A single tryptophan, the only one in the sequence, sat on a helix beside an exposed strand edge at the binding site of this target, a response regulator from an unclassified Mesorhizobium. The binder was a nanobody (VHH), numbered here sequentially along the chain rather than by an antibody scheme. All structures were computed, and every verdict on binding came from a prediction about the interface, not from a measurement.

Target sequence: MALIIEDEYLIACDVADGLRALGFEVACVASERAAATWLDDNQPDLAIIDIQLLDGQRGAAAARLKEAGVPFVVHSGYDPAFQSPVFHGAPFLPKPAPIRHLVELASRLIGDRTMS

Starting nanobody: QVQLVESGGGLVQAGGSLRLSCAVSGRTFSTYAVGWFRQAPGKEREFVATISSSGDSTLYADSVKGRFTISRDTAKNMVFLQMNSLKIEDTALYYCAVARYVFLDALGNPRYYQYWGQGTQVTVSS

Co-folded model of the target and the binder:
């Protein structure tokens, strides 16, 4: 299960289609509020997170995911080095980027965890 | 083309139970998330429950949590809504619908269901 946190529907669909082609099941949430709703009852294996959401960029969902040990990729037009510390150290893919690059990053992140 | 047929609706006394079924046709049933929605007369259609394509992830409206359970049977291409402790407020036309994946909008509402059934009526009496 991959969680996509992205408020632009067409971008979320492109990411979702890419991850589904690799065999991931996908859920998409368009805000920090929607992410909290989904995470209250569900657990992902990885996440793709846009820093710039309509209801803020404090990284509440990222903090929950980091505490749960869930790896994530930052997919944003903003450099995470200038954002909340919760995003520091996560793989970063600047927008715009080919979806194949995002998919490669996600695959390596899961592969690295299983090979530990 | 995907066809959905709901069944199992009817008249039931408050506090009773019903089980709704959604038969989903199409060779890619296992790739769809399935949701249940309902609409009472004079009201907007509202979300009830959804289940991911694998069945591992579910989401419920607050008004039905603890009373309703969504499940799926991949071998039968069926999705079920078990409705317990029914209230008069649950009276509505119930629809099943499919989406490629679960998408929650900024308010947390599930959106972008592509194909819809015709609905099955549930009527709860005192």
């Amino acid at each position: 299960m991959a969680l996509i946190i992205e408020d632009e529907y067409l971008i979320a669909c492109d990411v979702a289609d890419g991850l589904r082609a690799l065999g991931f099941e996908v859920a998409c949430v368009a805000s920090e509020r929607a992410a909290a709703t989904w995470l209250d009852d569900n657990q992902p294996d990885l996440a793709i997170i846009d820093i710039q959401l309509l209801d803020g960029q404090r990284g509440a969902a990222a903090a929950r995911l980091k505490e749960a040990g869930v790896p994530f990729v930052v997919h944003s037009g903003y450099d995470p080095a200038f954002q909340s510390p919760v995003f520091h150290g996560a793989p970063f893919l600047p927008k715009p980027a080919p979806i194949r690059h995002l998919v490669e990053l996600a695959s390596r992140l899961i592969g690295d965890r299983t090979m530990s | 083309q995907v066809q959905l047929v709901e069944s199992g609706g009817g008249l039931v006394q408050a506090g009773g139970s019903l089980r709704l079924s959604c038969a989903v046709s199409g060779r890619t049933f296992s790739t769809y998330a399935v949701g249940w929605f309902r609409q009472a007369p004079g009201k907007e259609r509202e979300f009830v429950a959804t289940i991911s394509s694998s069945g591992d992830s579910t989401l419920y409206a607050d008004s039905v949590k603890g009373r309703f359970t969504i499940s799926r049977d991949t071998a039968k291409n069926m999705v079920f809504l078990q409705m317990n402790s029914l209230k008069i407020e649950d009276t509505a036309l119930y629809y099943c619908a499919v989406a490629r994946y679960v998408f929650l909008d900024a308010l947390g509402n599930p959106r972008y269901y592509q194909y819809w059934g015709q609905g099955t009526q549930v009527t709860v009496s005192s």

In the starting model, the binder's CDR3 ran along the target's strand, with Val102 and Leu104 making main-chain hydrogen bonds to target Cys28 and Ala30. Leu104 also rested against that tryptophan, Trp38. The serines of CDR2 bonded to target Glu25 and Asn42, while binder Arg100 and framework Lys65 formed salt bridges with target Asp17 and Asp41, respectively. Each trial put one or two swaps into the current lead, initially this design, and was judged against it.

## Trial 1: positions 58 and 106

With p.Thr58Pro in CDR2 and p.Ala106Val in CDR3, the nanobody was predicted to bind far more weakly. Both original residues had hydrogen-bonded through their backbones, Thr58 to target Asn42 and Ala106 to target Ser31, and the variant had no reliable bound arrangement. Proline restricts the backbone and valine adds branched bulk, so either could have disturbed those bonds.

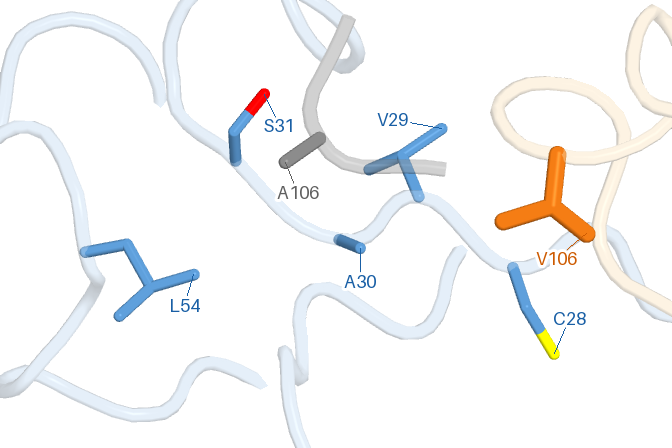
The p.Ala106Val swap overlaid on the earlier pose near target Ala30 and Ser31, with the old side chain gray, the new one orange and target residues blue. Dashes in these pictures mark polar contacts in a single prediction; the text follows the consensus of the predictions, so the two can differ.

## Trial 2: position 104

The CDR3 swap p.Leu104Lys came out far behind in the prediction. Leucine had nestled against target Val29, Ala34 and Trp38 while its backbone paired with the strand. With lysine, the model could not place the binder with confidence, probably because a charged amine is costly to bury in such a nonpolar patch.

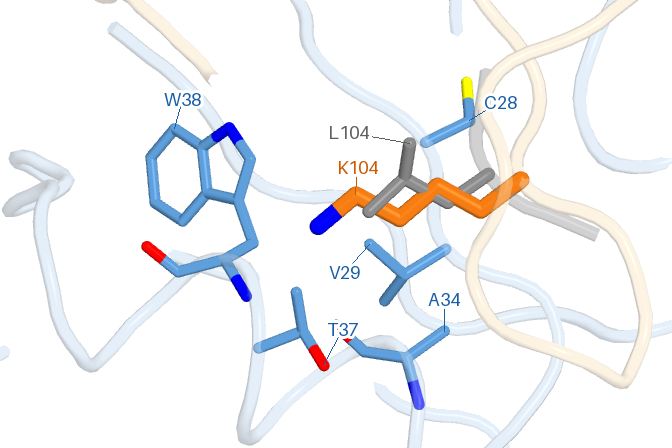
The p.Leu104Lys swap overlaid on the earlier pose, with target Val29, Ala34 and Trp38.

## Trial 3: position 53

After p.Ser53Met in CDR2, predicted binding was much weaker. Ser53 had held target Glu25 through both its backbone and its hydroxyl, and no dependable pose remained without it. Methionine is larger and offers a carboxylate no side-chain donor, which likely explained the loss.

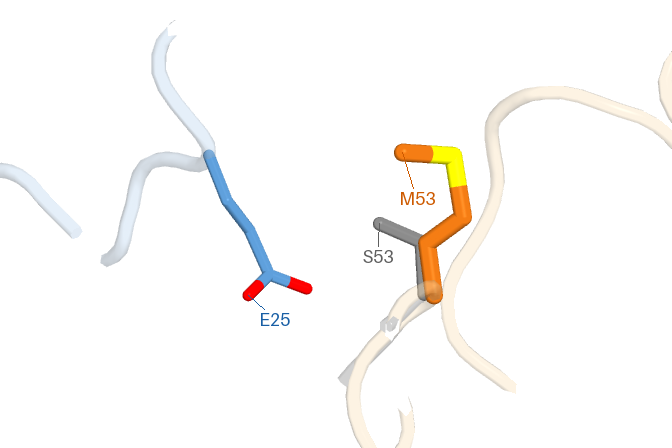
The p.Ser53Met swap overlaid on the earlier pose, with target Glu25.

## Trial 4: positions 104 and 106

Combining p.Leu104Trp and p.Ala106Asn made the nanobody much less likely to bind, by the model, and left its placement uncertain. Tryptophan kept position 104 largely nonpolar but may have been too big for the space leucine filled beside target Trp38. Asparagine could equally have upset the backbone bond to target Ser31.

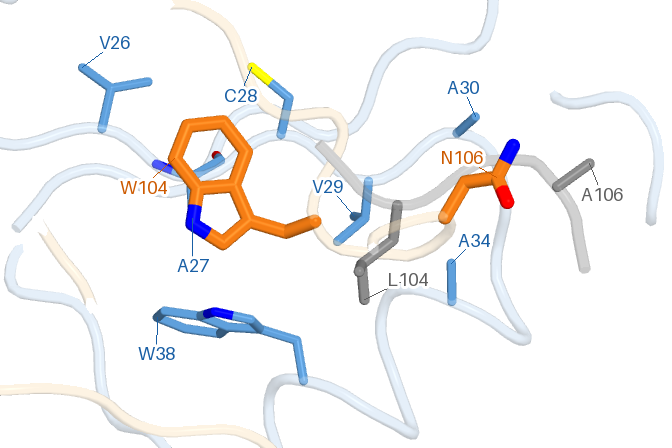
The p.Leu104Trp and p.Ala106Asn swaps overlaid on the earlier pose, with target Val29, Ala30, Ala34 and Trp38.

## Trial 5: positions 33 and 109

The pair p.Ala33Arg in CDR1 and p.Asn109Asp in CDR3 fell well behind in the prediction. Neither original residue had touched the target consistently, yet the variant found no convincing pose. The contacts did not explain this, although the new charges might have altered the binder's own loops.

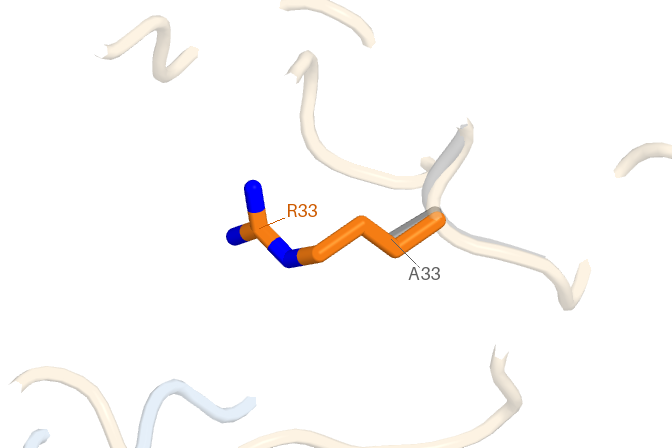
The p.Ala33Arg swap overlaid on the earlier pose, with no target residue near enough to draw.

## Trial 6: position 58

With p.Thr58Tyr in CDR2, the nanobody was predicted to bind more tightly. Tyrosine kept the backbone hydrogen bond to target Asn42, and neighboring binder Ser57 went from hydrogen-bonding with that asparagine to lying against it. The ring made no new target contact, so any benefit was presumably indirect, perhaps through the way CDR2 sat. This variant became the current lead.

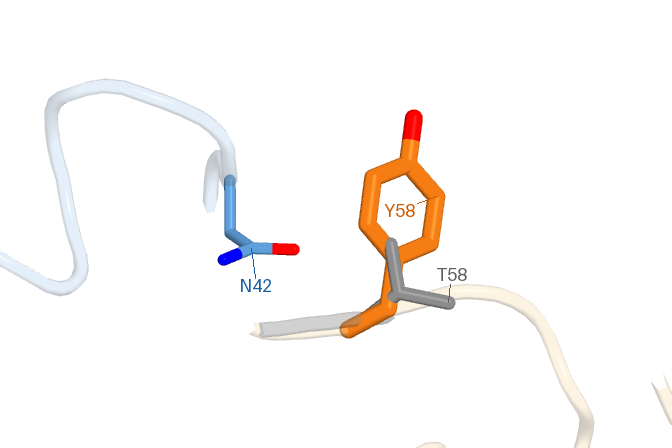
The p.Thr58Tyr swap, with target Asn42.

## Trial 7: positions 105 and 112

Predicted binding was far weaker with p.Asp105Glu and p.Tyr112Arg, both in CDR3. Asp105 had only grazed target Ala30, Ser31 and Ala34, whereas Tyr112 had leaned on target Tyr9. The variant could not be positioned reliably. Losing the aromatic contact was one possible cause, but this trial could not separate it from the lengthening of the acid.

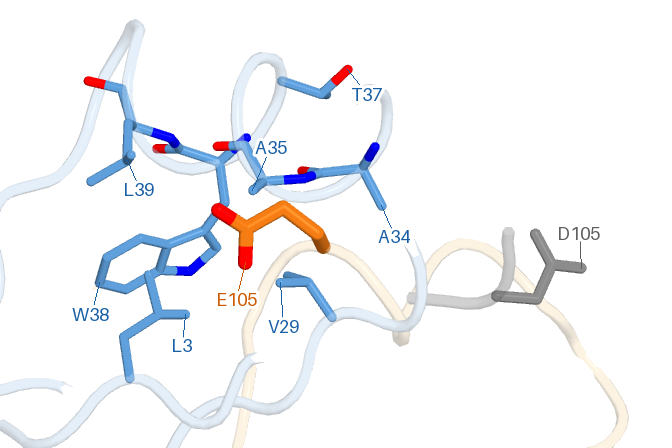
The p.Asp105Glu swap overlaid on the earlier pose, with target Val29, Ala34, Thr37 and Trp38.

## Trial 8: positions 59 and 107

A variant carrying p.Leu59Lys in CDR2 and p.Leu107Gln in CDR3 came out far behind in the prediction. Like the leucines before them, Lys59 just brushed target Thr37 and Gln107 just brushed target Arg33. The differences lay elsewhere: binder Tyr101 gained a hydrogen bond to target Asp17 but lost its packing against Cys28, while binder Ser57 and Leu104 eased off target Asn42 and Ala34, respectively. That suggested a looser fit, attributable to neither swap alone.

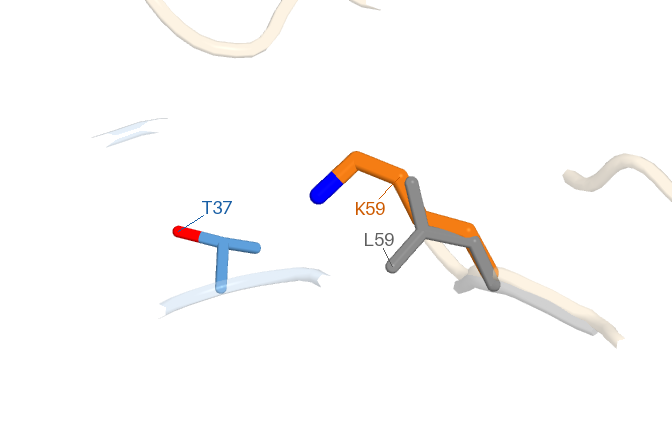
The p.Leu59Lys swap, with target Thr37.

## Trial 9: position 108

The model judged the CDR3 swap p.Gly108Asn much less likely to bind and gave it no trustworthy pose. Gly108 had made only glancing contact with target Ala34, too little to explain the result. The loop may have needed glycine's flexibility, or lacked room for a side chain there.

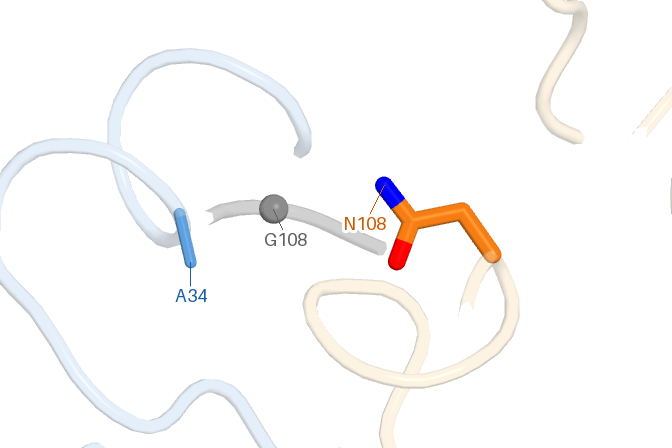
The p.Gly108Asn swap overlaid on the earlier pose, with target Ala34.

## Trial 10: positions 58 and 112

Together, p.Tyr58Leu and p.Tyr112Gly were predicted to bind much more weakly, with no well-defined complex. Leucine could in principle have kept the backbone bond to target Asn42, but glycine had nothing to lay against target Tyr9. This pointed tentatively to the ring at 112, though losing Tyr58 may also have mattered.

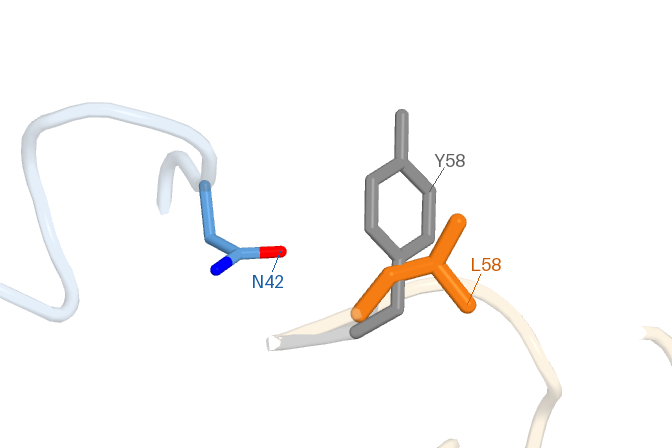
The p.Tyr58Leu swap overlaid on the earlier pose, with target Asn42.

## Trial 11: positions 57 and 107

With p.Ser57Arg in CDR2 and p.Leu107Asp in CDR3, predicted binding was stronger. Serine had rested only on target Asn42, whereas arginine also lay against Met1 and Trp38 and hydrogen-bonded to the backbone of Gln43. Its long chain and donor-rich tip suited that mixed surface. Asp107 formed a salt bridge with target Arg33, which leucine had scarcely reached, while binder Tyr101 lost its contact with target Cys13.

Either swap could have supplied the gain, and both joined Tyr58 in the current lead.

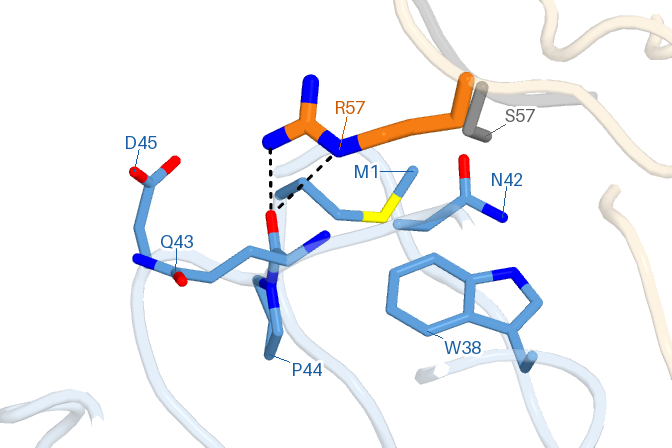
The p.Ser57Arg swap, with target Met1, Trp38, Asn42 and Gln43.

## Trial 12: position 101

The CDR3 swap p.Tyr101Lys landed far behind in the prediction. The tyrosine had covered target Ala16, Arg20, Val26 and Cys28, spanning helix and strand, and the lysine variant had no credible pose. A flexible chain was probably a poor replacement for the broad ring, and it would have brought positive charge near target Arg20.

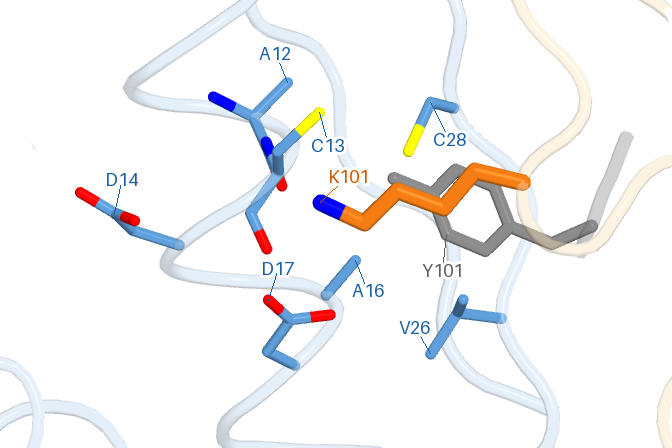
The p.Tyr101Lys swap overlaid on the earlier pose, with target Ala16, Asp17, Val26 and Cys28.

## Trial 13: positions 52 and 59

Introducing p.Ser52Tyr and p.Leu59Pro into CDR2 made predicted binding far weaker and the docking uncertain. Ser52 had hydrogen-bonded to target Glu25, and Leu59 had only skimmed target Thr37. Tyrosine's hydroxyl may have overshot the glutamate, or proline may have distorted the binder's backbone.

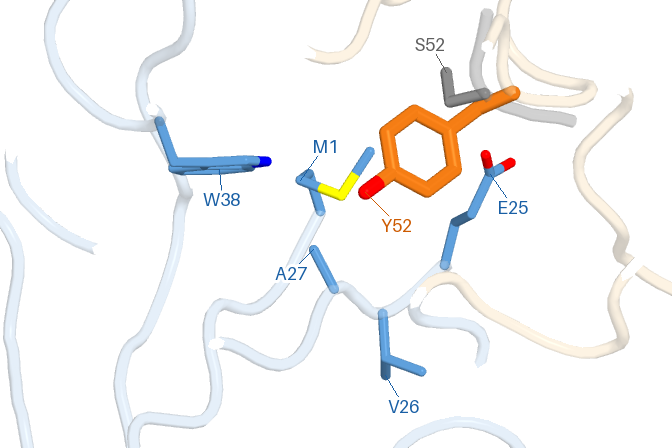
The p.Ser52Tyr swap, with target Met1, Glu25, Val26, Ala27 and Trp38.

## Trial 14: position 102

With p.Val102Ala in CDR3, the nanobody was much less likely to bind, by the model. Val102 had paired with target Cys28 through the backbone, as alanine also could, yet no firm pose emerged. Valine favors an extended strand more than alanine does, so it may have held CDR3 in shape for that pairing.

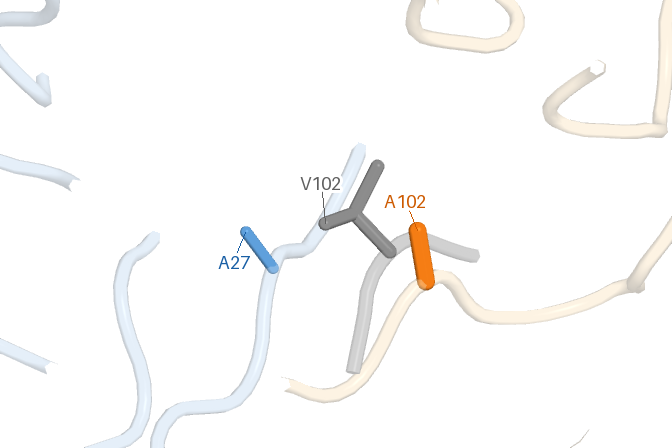
The p.Val102Ala swap overlaid on the earlier pose, with target Ala27.

## Trial 15: position 101

The nanobody carrying p.Tyr101Asn was predicted to bind more weakly. Asparagine still touched target Val26 and made a hydrogen bond to Arg20, and binder Arg100 gained a backbone bond to that same arginine. However, the packing against target Ala16, Arg20 and Cys28 was gone. The new polar contacts apparently did not repay the lost ring, although this neutral residue cost less than lysine had.

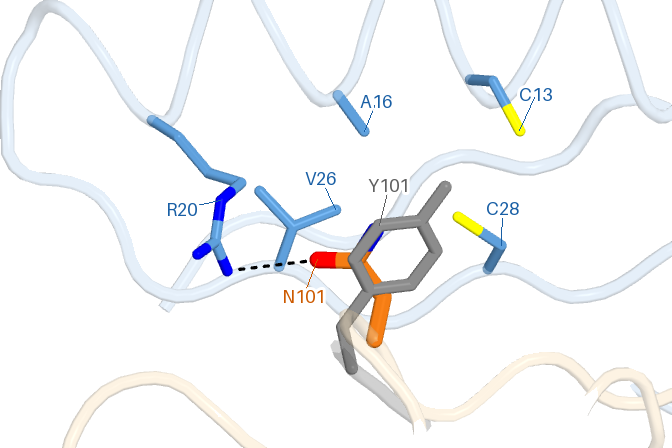
The p.Tyr101Asn swap, with target Cys13, Ala16, Arg20, Val26 and Cys28.

## Trial 16: position 100

Predicted binding became far weaker with p.Arg100Gly in CDR3, and the model settled on no clear pose. Arg100 had formed a salt bridge with target Asp17 while sitting near the like charge of target Arg20. Any relief from that repulsion seemed to be outweighed by the lost bridge, a floppier loop, or both.

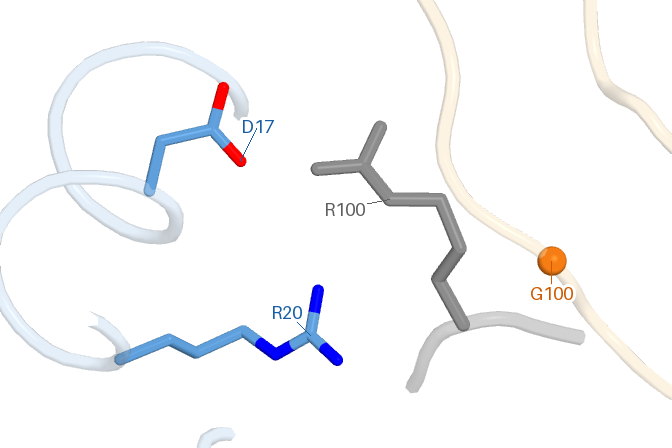
The p.Arg100Gly swap overlaid on the earlier pose, with target Asp17 and Arg20.

## Trial 17: position 105

On its own, p.Asp105Glu came out far behind in the prediction, again without a reliable pose. The aspartate's faint contacts with target Ala30, Ser31 and Ala34 did not explain so large an effect from one extra methylene, but the shorter acid may have braced the CDR3 turn. This swap might therefore have accounted for trial 7 without any help from p.Tyr112Arg.

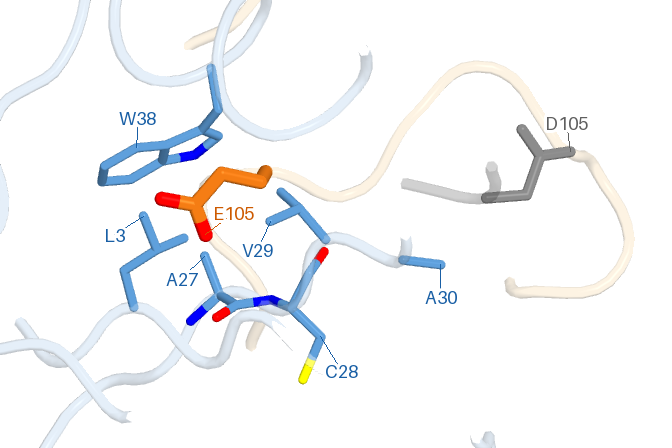
The p.Asp105Glu swap overlaid on the earlier pose, with target Cys28, Val29, Ala30 and Trp38.

## Trial 18: positions 57 and 104

The combination of p.Arg57Ser and p.Leu104Pro was predicted to bind far more weakly and could not be docked convincingly. Serine gave up arginine's reach to target Met1, Trp38 and Gln43, while proline removed an amide hydrogen where Leu104 had paired with target Cys28 and Ala30. Earlier leads had docked with Ser57, so proline was the likelier cause, though it was not tested alone.

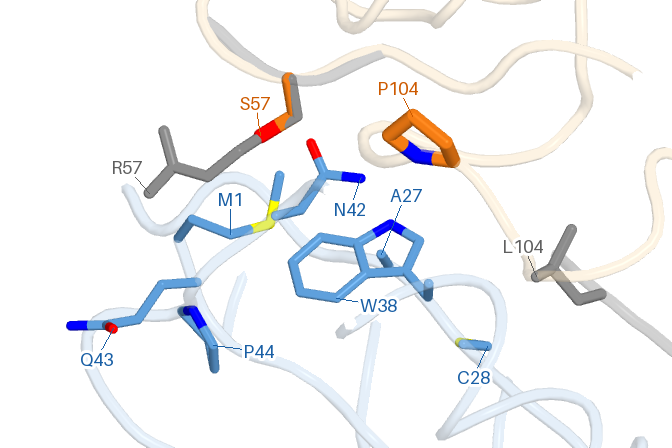
The p.Leu104Pro and p.Arg57Ser swaps overlaid on the earlier pose, with target Met1, Cys28, Trp38, Asn42 and Gln43.

## What the predictions favored

The best design overall came from trial 11 and carried p.Ser57Arg, p.Thr58Tyr and p.Leu107Asp. It was predicted to bind more tightly than the starting nanobody, with a confidently modelled interface.

Final nanobody: QVQLVESGGGLVQAGGSLRLSCAVSGRTFSTYAVGWFRQAPGKEREFVATISSSGDRYLYADSVKGRFTISRDTAKNMVFLQMNSLKIEDTALYYCAVARYVFLDADGNPRYYQYWGQGTQVTVSS

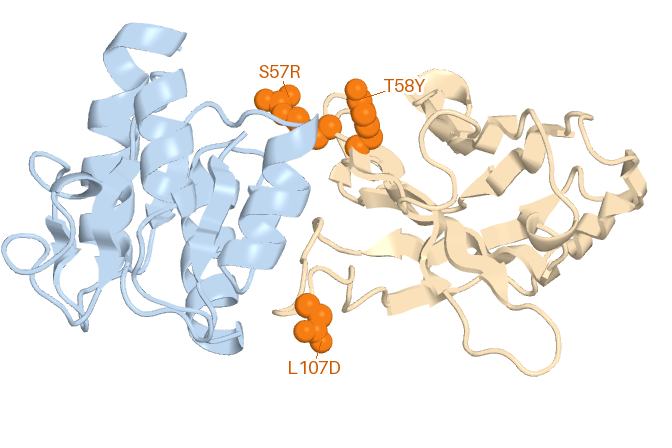
The whole final complex, with the target pale blue, the binder pale orange and the side chains that differ from the start as orange spheres.

At the center, the predictions favored an extended CDR3 paired with the backbone of target Cys28 and Ala30. That meant a strand-favoring valine at binder position 102, a medium-sized nonpolar leucine at 104 against target Val29, Ala34 and Trp38, and a broad aromatic ring at 101 between helix and strand. Binder Phe103 and Tyr112 covered target Tyr9, though neither was tested alone.

Around this core, the preferred design offered small hydroxyl side chains at 52 to 54 for target Glu25, tyrosine at 58, and positive charges at 100 and 65 for target Asp17 and Asp41, with the serine at 54 and the lysine at 65 never varied. A long arginine at 57 beside target Trp38 and an acid at 107 facing target Arg33 were favored as a pair.

The predictions argued against lysine at 101 or 104, shrinking 100, 101 or 102, and methionine at 53. Prolines at the interface also fared poorly, though always alongside another swap. Even binder Asp105 and Gly108, which hardly met the target, were best left alone, probably because they shaped the loop that presented the main contacts.